The target is a lipid/polyisoprenoid-binding YceI-like domain-containing protein from Bacteroidota: MQEQAKWVIDPSHTKVGFSVRHFGISETDGFFRNYTATVTSEKEDFSDLAVNVTVQIDSIDTNDAQRDAHLKADDFFNAEKFPEMKFESTKLETTSAENEYKIHGNLTIRDLTKPVVFDLEYAGTVPKDPFGNTKAGFFITGNINRQDFGLTFNVLLGTGNLAVSDKVKINIPVQLLKVA

The starting design is a 70-residue minibinder: VEELEARLFALYMRIDYLIQRYYQLRFELNAAEGSEDAERIKAQIKAVKREIKEAEKEYERVMAEYEAAQ

A model of the two together, with the target as the first chain:
């Protein structure tokens, strides 16, 4: 009983997304299509949320096949050697604002693991749909400096010679389904 | 009894809609970061969060009434 996850990710309404700016002009948006996660929480306000996520790098999708191939290459993610990105939460920190938290965890990209902090907002719960399912909605935002993880290439294929920002924004809508 | 069930379903649909609107606004805010529109979008997000909380409270009230009628 305690070994079963109480919540599962709804992949139809969850998107592991990111964006990065091209030097003063535009943003490239993308997401990872394949991931697995373990999510536990026993409290109705989710103040005890714990998360472990494994993301498959080869599932990166920026809607440009040439760019996606470059991002998987050895001068970026190096998916052949490092096929997975991982996040293991370590602490959920309350804030002065109701339903707004800081989620702390260890992010592993390539061979580097760094502590990170993201903003997590609980938007609300659909208490019981007609099929007996309860859904909880969240949104995760934050910034990562790609240089901290060895993602140091500054010129993107397919975008000309425009430099890529070090800051990578994450924007992740998440819906969780309660397991009976 | 049937009227209460209809209200519960309507509130369920409203909460689901509001959460989807909340996501839409959060993506709009991200795209507008640092622009003149960001403060307007933040205000819309705050309003939607309040609407969600109000709808959840109403759902709880109607659910309690429904259960008492059974």
């Amino acid at each position: 009983m305690q070994e079963q996850a109480k919540w599962v990710i709804d992949p139809s309404h969850t998107k592991v997304g990111f964006s990065v700016r091209h030097f003063g002009i535009s943003e490239t948006d993308g997401f990872f299509r394949n991931y697995t996660a373990t999510v536990t929480s026993e409290k109705e306000d989710f103040s005890d949320l714990a998360v472990n996520v494994t993301v498959q790098i080869d599932s990166i999708d920026t809607n440009d096949a040439q760019r996606d191939a470059h991002l998987k290459a050895d001068d970026f993610f190096n998916a052949e050697k490092f096929p997975e990105m991982k996040f293991e939460s370590t602490k959920l920190e309350t804030t002065s604002a109701e339903n707004e938290y800081k989620i702390h965890g260890n992010l592993t990209i390539r061979d580097l693991t760094k502590p990170v902090v993201f903003d997590l907002e609980y938007a609300g719960t659909v208490p019981k749909d007609p099929f007996g399912n309860t859904k909880a909605g969240f949104f995760i935002t934050g910034n990562i400096n790609r240089q901290d993880f060895g993602l140091t290439f500054n010129v993107l294929l397919g975008t000309g010679n425009l430099a890529v920002s070090d800051k990578v924004k994450i924007n992740i809508p998440v819906q969780l389904l309660k397991v009976a | 009894v049937e009227e209460l069930e209809a209200r519960l379903f309507a509130l369920y649909m409203r909460i689901d809609y509001l959460i989807q609107r909340y996501y839409q606004l959060r993506f709009e805010l991200n795209a507008a970061e640092g622009s003149e529109d960001a403060e307007r979008i933040k205000a819309q997000i705050k309003a939607v969060k309040r609407e969600i909380k109000e709808a959840e409270k109403e759902y709880e009230r109607v659910m309690a009434e429904y259960e008492a009628a059974q």

The site is mostly β-strand. The target's Ala123, Gly124, Phe139 and Pro173 form a largely nonpolar surface, with acidic Glu98, Glu100 and Glu121, basic Lys135 and Lys169, and a loop from Pro127 to Pro130 also within reach. The binder lays two helices across it, the first making most of the contacts. Every structure and binding outcome here is computed rather than measured. Each trial modifies the best design so far, called the parent.

The first trial pairs E33D with K53N, and scoring suggests poorer binding. In the parent, Glu33 in the binder's loop forms a salt bridge with target Lys169, and Lys53 on helix 2 forms one with target Glu98. The variant cannot be placed reliably, but aspartate is shorter and asparagine uncharged, so both bridges may suffer.

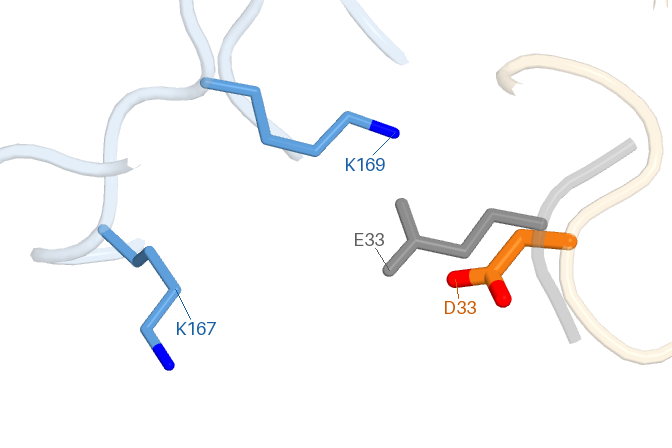
E33D near target Lys167 and Lys169, with the old side chain gray, the new one orange and target residues blue. Throughout, dashed lines are the polar contacts of just the one model drawn; the text counts only contacts that most of the models share.

With Y12E and K49I, the modelled interaction loses a great deal of strength against the parent. Binder Tyr12 on helix 1 rests on target Val126, Asp129 and Pro130, while Lys49 on helix 2 bridges target Glu100 and Glu121. No dependable pose emerges. Plausibly, it is costly to bring a carboxylate toward Asp129 while removing the partner of two glutamates.

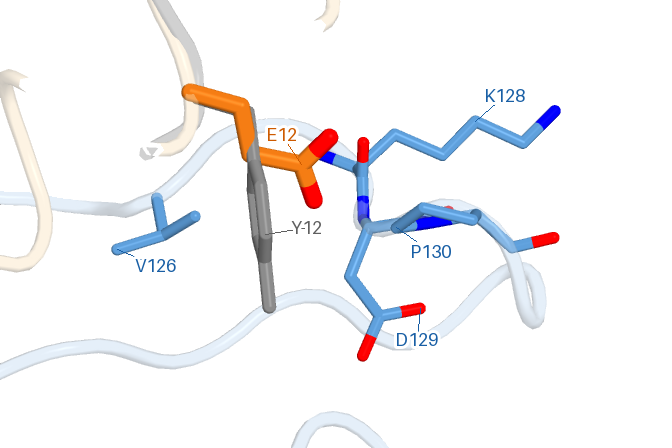
Y12E laid onto the parent's pose, near target Val126, Asp129 and Pro130.

Between the parent and a variant carrying F27L and Y59W, the better predicted binder is the variant. On helix 1, Leu27 keeps the phenylalanine's contact with target Phe139 but gives up Pro173. On helix 2, Trp59 sits against target Pro127 as the tyrosine did. The broader indole may cover the proline better, though either substitution could be responsible. Both are carried forward.

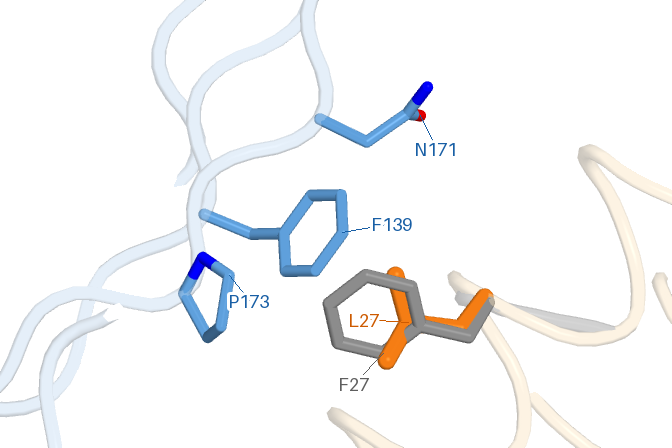
F27L beside target Phe139, Asn171 and Pro173.

Applied to this new parent, R26K and N30A are predicted to disfavor binding. On helix 1, Lys26 preserves the arginine's salt bridge to target Glu121 and its packing against Phe139. Ala30 cannot make the asparagine's hydrogen bonds to target Lys169 and Asn171. That loss may matter in this particular background, but the two effects are not separated.

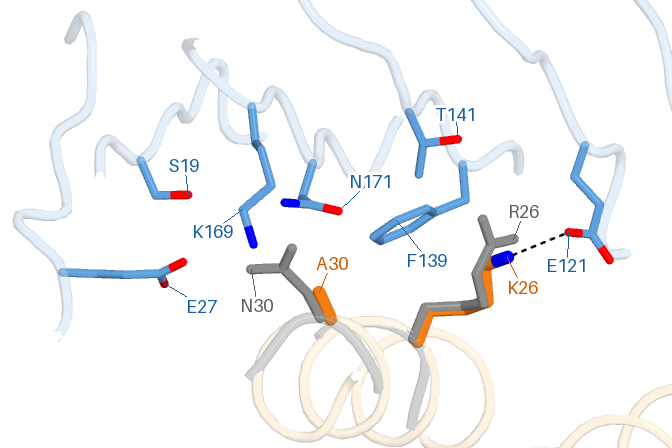
R26K and N30A with target Glu121, Phe139, Lys169 and Asn171.

If the binder takes I15Y and Y22D, it is expected to bind far less strongly. In the parent's first helix, Ile15 touches target Val126 and Pro127, and Tyr22 lies over target Glu121, Ala123 and Phe139, hydrogen bonding to the glutamate. The variant's placement is uncertain. Tyrosine may crowd position 15, while aspartate would strip away a ring and set like charge beside Glu121.

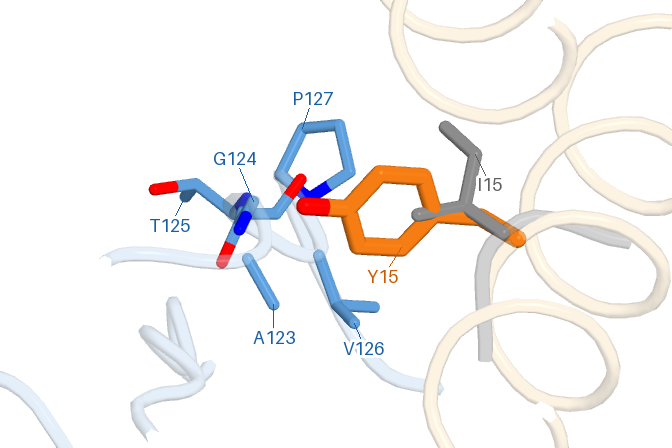
I15Y laid onto the parent's pose, along target Ala123 to Pro127.

Scoring D16S with L27M suggests weaker binding. Binder Asp16 on helix 1 pairs with target Lys135, whereas serine only grazes target Val126. Binder Met27 retains target Phe139 and adds Asn171, so the missing salt bridge is the likelier cause.

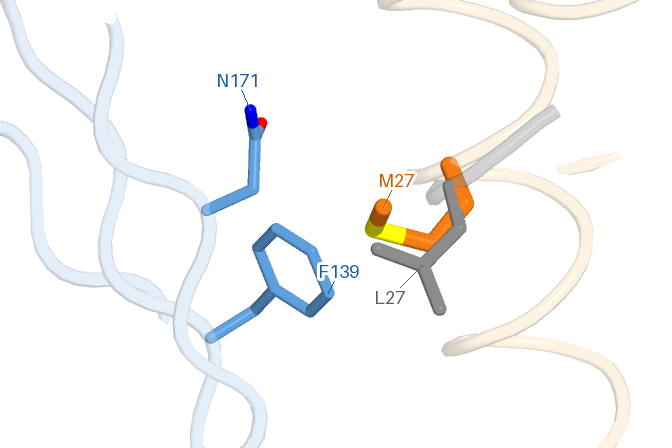
L27M against target Phe139 and Asn171.

The computed interaction of the Q20M, K49M variant loses strength against the parent. On helix 1, Met20 settles against target His13, which the glutamine hardly reached. Binder Met49 still touches target Glu121 but cannot pair with it or with Glu100. The added packing apparently does not repay the lost charge.

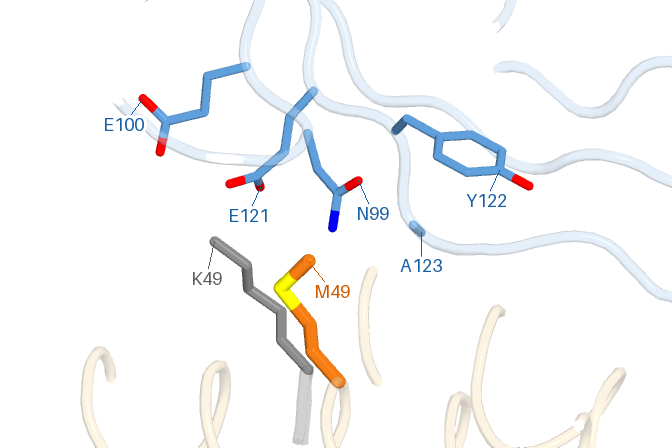
K49M near target Glu100 and Glu121.

Of the parent and the Y22F, A31K variant, the better modelled binder is the variant. Binder Phe22 loses the hydrogen bond to target Glu121, yet its ring still covers Glu121, Ala123 and Phe139. Near the end of helix 1, where alanine made no lasting contact, Lys31 forms salt bridges with target Glu27 and Asp29. Binder Leu27 also picks up target Asn171, and binder Asn30 gains a backbone hydrogen bond with target Lys169. The new charge pairs are an attractive explanation, though they are not tested alone. Both substitutions are kept.

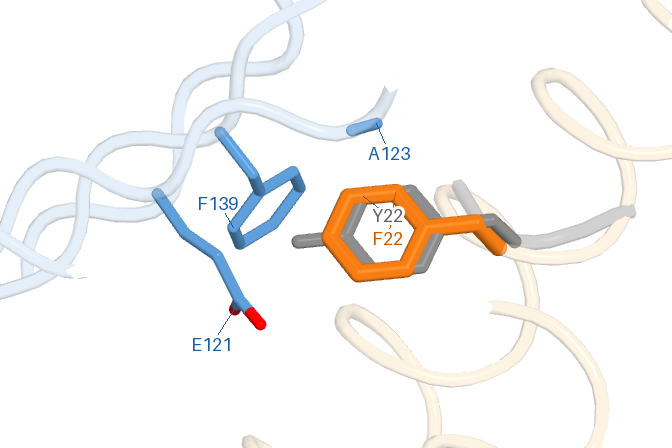
Y22F over target Glu121, Ala123 and Phe139.

Applied to that parent, Q20T and F22L strongly disfavor predicted binding. Binder Gln20 only brushes target His13 and Gln175, whereas Phe22 lies on the nonpolar surface. Without a trustworthy pose the cause is an inference, but leucine probably cannot replace the flat ring over target Ala123 and Phe139.

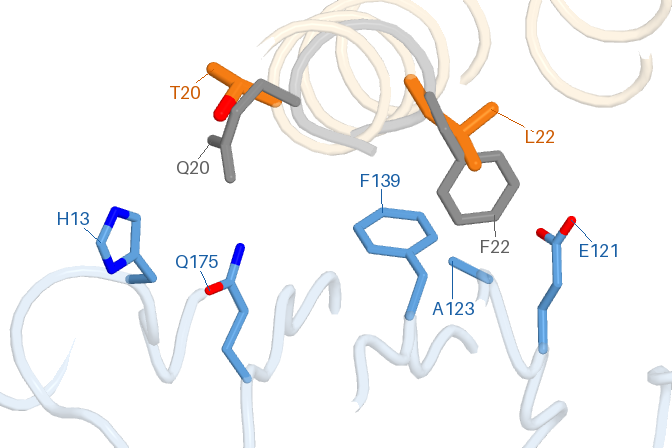
F22L and Q20T with target His13, Glu121, Ala123, Phe139 and Gln175.

Given I19V and K53I, the binder is expected to hold the target much less strongly. The parent's Ile19, on helix 1, lies against target Gly124, and its Lys53 pairs with target Glu98. The variant has no convincing pose. Glycine leaves room for a partner's side chain, which valine may underfill, and isoleucine at 53 cannot form the salt bridge.

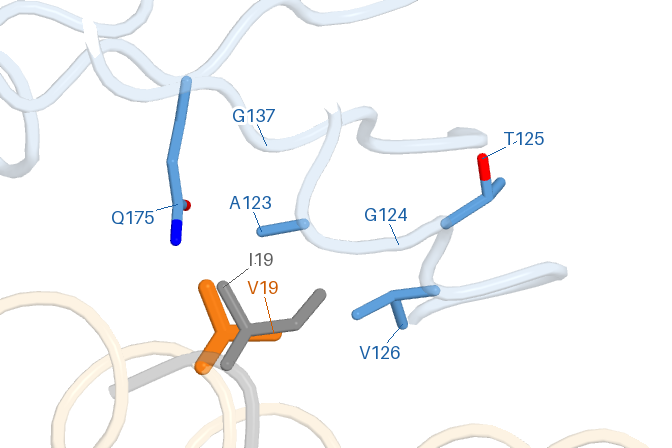
I19V facing target Ala123, Gly124 and Thr125.

Scoring F9Y with E56D points to poorer binding. Binder position 9, early in helix 1, stays marginal, shifting from target Pro130 toward Asp129. On helix 2, Glu56 hydrogen bonds to the backbone of target Thr125, and the shorter aspartate seems to fall short, with nothing in exchange. Binder Tyr12 also loses target Pro130, and Leu27 loses target Asn171, so the cost may be spread out.

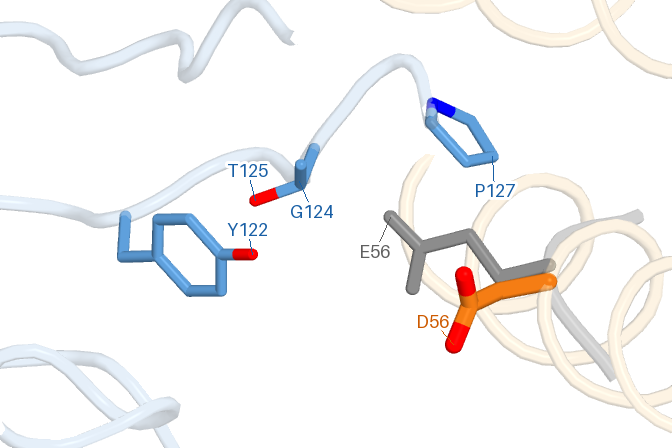
E56D near target Thr125 and Pro127.

With Q20E and R26K, the modelled interaction gains strength over the parent. Binder Glu20 remains at the fringe of target His13 and Gln175, and Lys26 meets target Glu121 and Phe139 as arginine did. The contacts do not explain the gain. This variant becomes the parent.

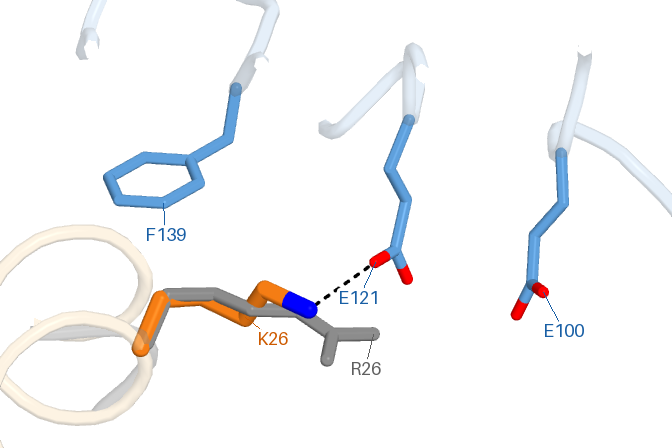
R26K beside target Glu100, Glu121 and Phe139.

Between the parent and the Y23W, K26Y variant, the parent is by far the better predicted binder. Its Tyr23, on helix 1, hydrogen bonds to the backbone of target Phe138 and Val174 while nestling against Phe139, Pro173 and Gln175. The variant cannot be positioned with confidence. Tryptophan is bulkier and lacks that hydroxyl, and tyrosine at 26 has no charge for target Glu121, so either could do the damage.

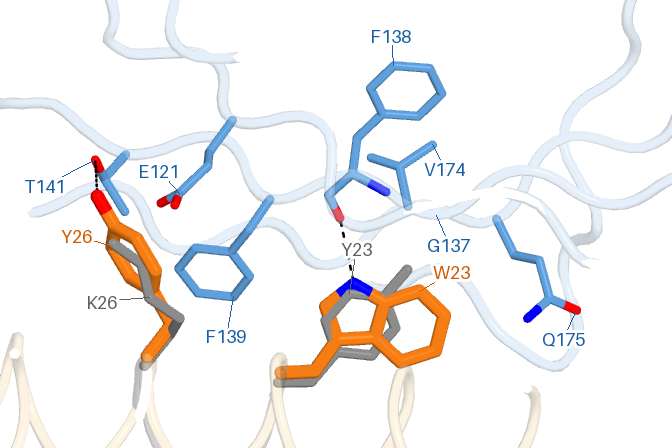
Y23W and K26Y with target Glu121, Phe138, Phe139 and Val174.

Introduced into the parent, K31H and K49N are computed to disfavor binding heavily. Binder His31 makes a hydrogen bond to target Glu27 in place of salt bridges to Glu27 and Asp29. Likewise, Asn49 hydrogen bonds to target Glu121 instead of bridging Glu100 and Glu121. Binder Asn30 also loses its hydrogen bond to target Asn171. Polar but largely neutral side chains appear to be poor substitutes for lysine at these acidic patches.

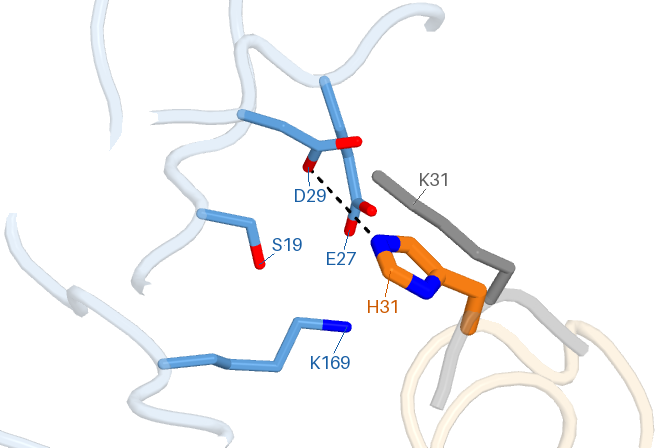
K31H near target Glu27 and Asp29.

If the binder carries F22M and N30R, it is predicted to bind far more weakly. No reliable pose is available to compare. Methionine removes the ring from target Ala123 and Phe139, and arginine brings a long, positive side chain to where asparagine bonded with target Lys169 and Asn171. Poorer packing and repulsion from Lys169 are both plausible.

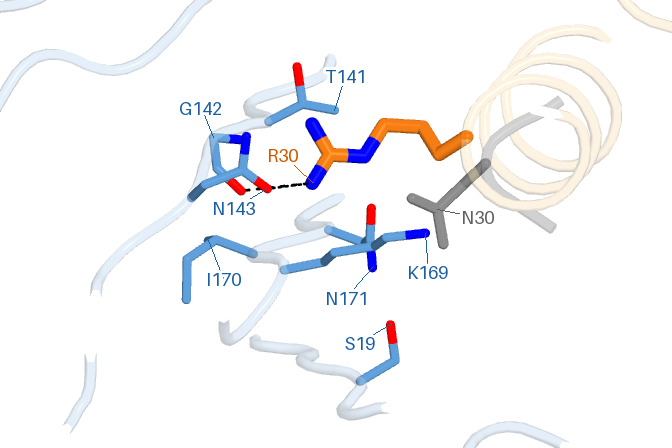
N30R near target Lys169 and Asn171.

Scoring I19G with K26N suggests much poorer binding. In this parent, Ile19 covers target Ala123 and Gly124, and Lys26 engages target Glu121 and Phe139. The variant's pose is unresolved, but glycine would leave a gap and may loosen the helix, while asparagine has neither lysine's charge nor its reach.

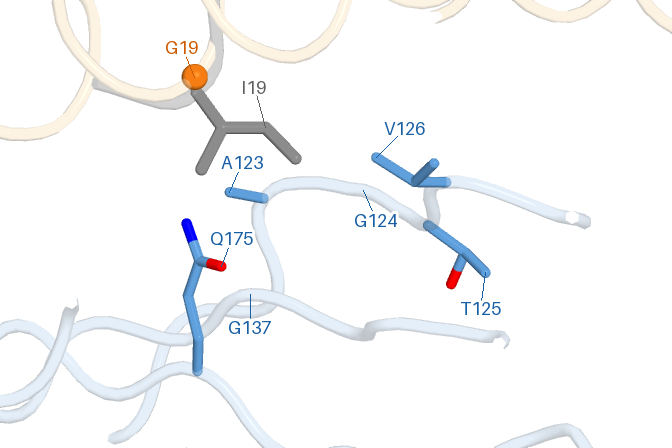
I19G laid onto the parent's pose, opposite target Ala123 and Gly124.

The computed interaction of the E20Q, E56R variant keeps roughly the strength of the parent. Binder position 20 stays peripheral. Binder Arg56 gives up the hydrogen bond to the backbone of target Thr125 but leans on Pro127, which may compensate in a way aspartate did not. The parent is retained.

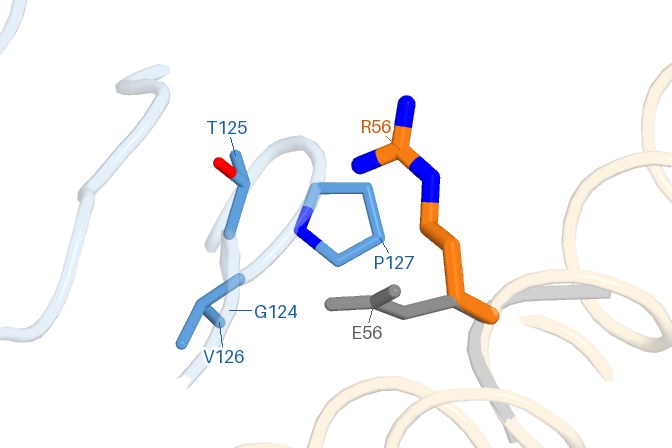
E56R beside target Thr125 and Pro127.

Of the parent and the Y12S, N30A variant, the better predicted binder is the variant. Binder Ser12 trades the tyrosine's packing on target Val126, Asp129 and Pro130 for a hydrogen bond to the backbone of Lys128. Binder Met13 now meets target Pro130, and Asp16 meets target Val126, as though the smaller residue lets helix and loop draw closer. Ala30 again forfeits the hydrogen bonds to target Lys169 and Asn171. Since N30A earlier accompanied a loss, serine is the likelier source of the gain, although the background differs. Both substitutions are kept.

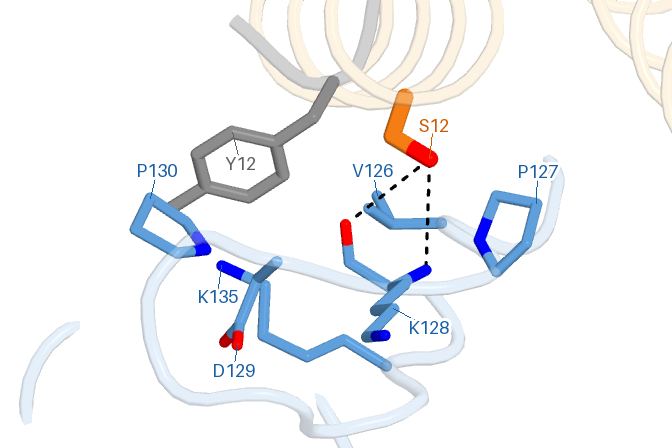
Y12S near target Val126, Lys128, Asp129 and Pro130.

That variant is the best overall. It carries Y12S, Q20E, Y22F, R26K, F27L, N30A, A31K and Y59W, has a confidently modelled interface, and is predicted to bind far better than the start. Its sequence is: VEELEARLFALSMRIDYLIERFYQLKLELAKAEGSEDAERIKAQIKAVKREIKEAEKEWERVMAEYEAAQ

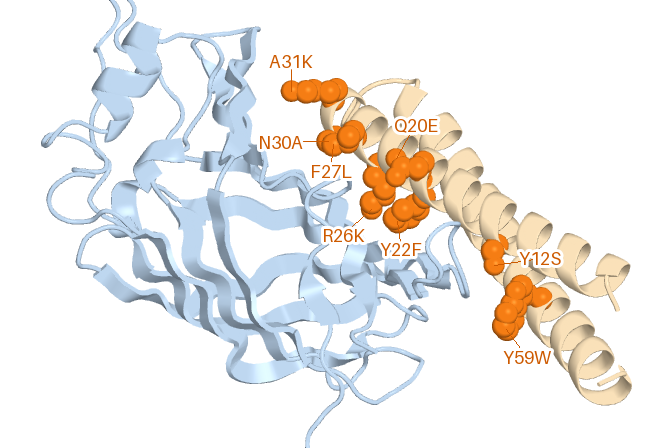
The final complex, with the target pale blue, the binder pale orange and side chains that differ from the start as orange spheres.

Because the substitutions came in pairs, preferences at single positions remain inferences. The predictions favor a nonpolar center on helix 1: isoleucine at 19 over target Ala123 and Gly124, an aromatic ring at 22 and a hydrophobe such as leucine at 27 against target Phe139, and tyrosine at 23 to reach the target's backbone. Around it they favor complementary charge, with binder Lys26, Lys49 and Lys53 facing the patch of target Glu98, Glu100 and Glu121, Lys31 facing target Glu27 and Asp29, and Asp16 facing target Lys135.

Along the target's Thr125 to Pro130 stretch, the favored binder has a small hydrogen-bonding residue at 12, nonpolar side chains at 13 and 15, a long one at 56 and tryptophan at 59. Position 20 contributes little direct contact, and position 30 can do without its hydrogen bonds in a suitable background. The predictions argue against shrinking Ile19, removing the ring at 22, enlarging Ile15 or Tyr23, neutralizing the salt bridges, or placing like charge beside target Glu121, Asp129 or Lys169.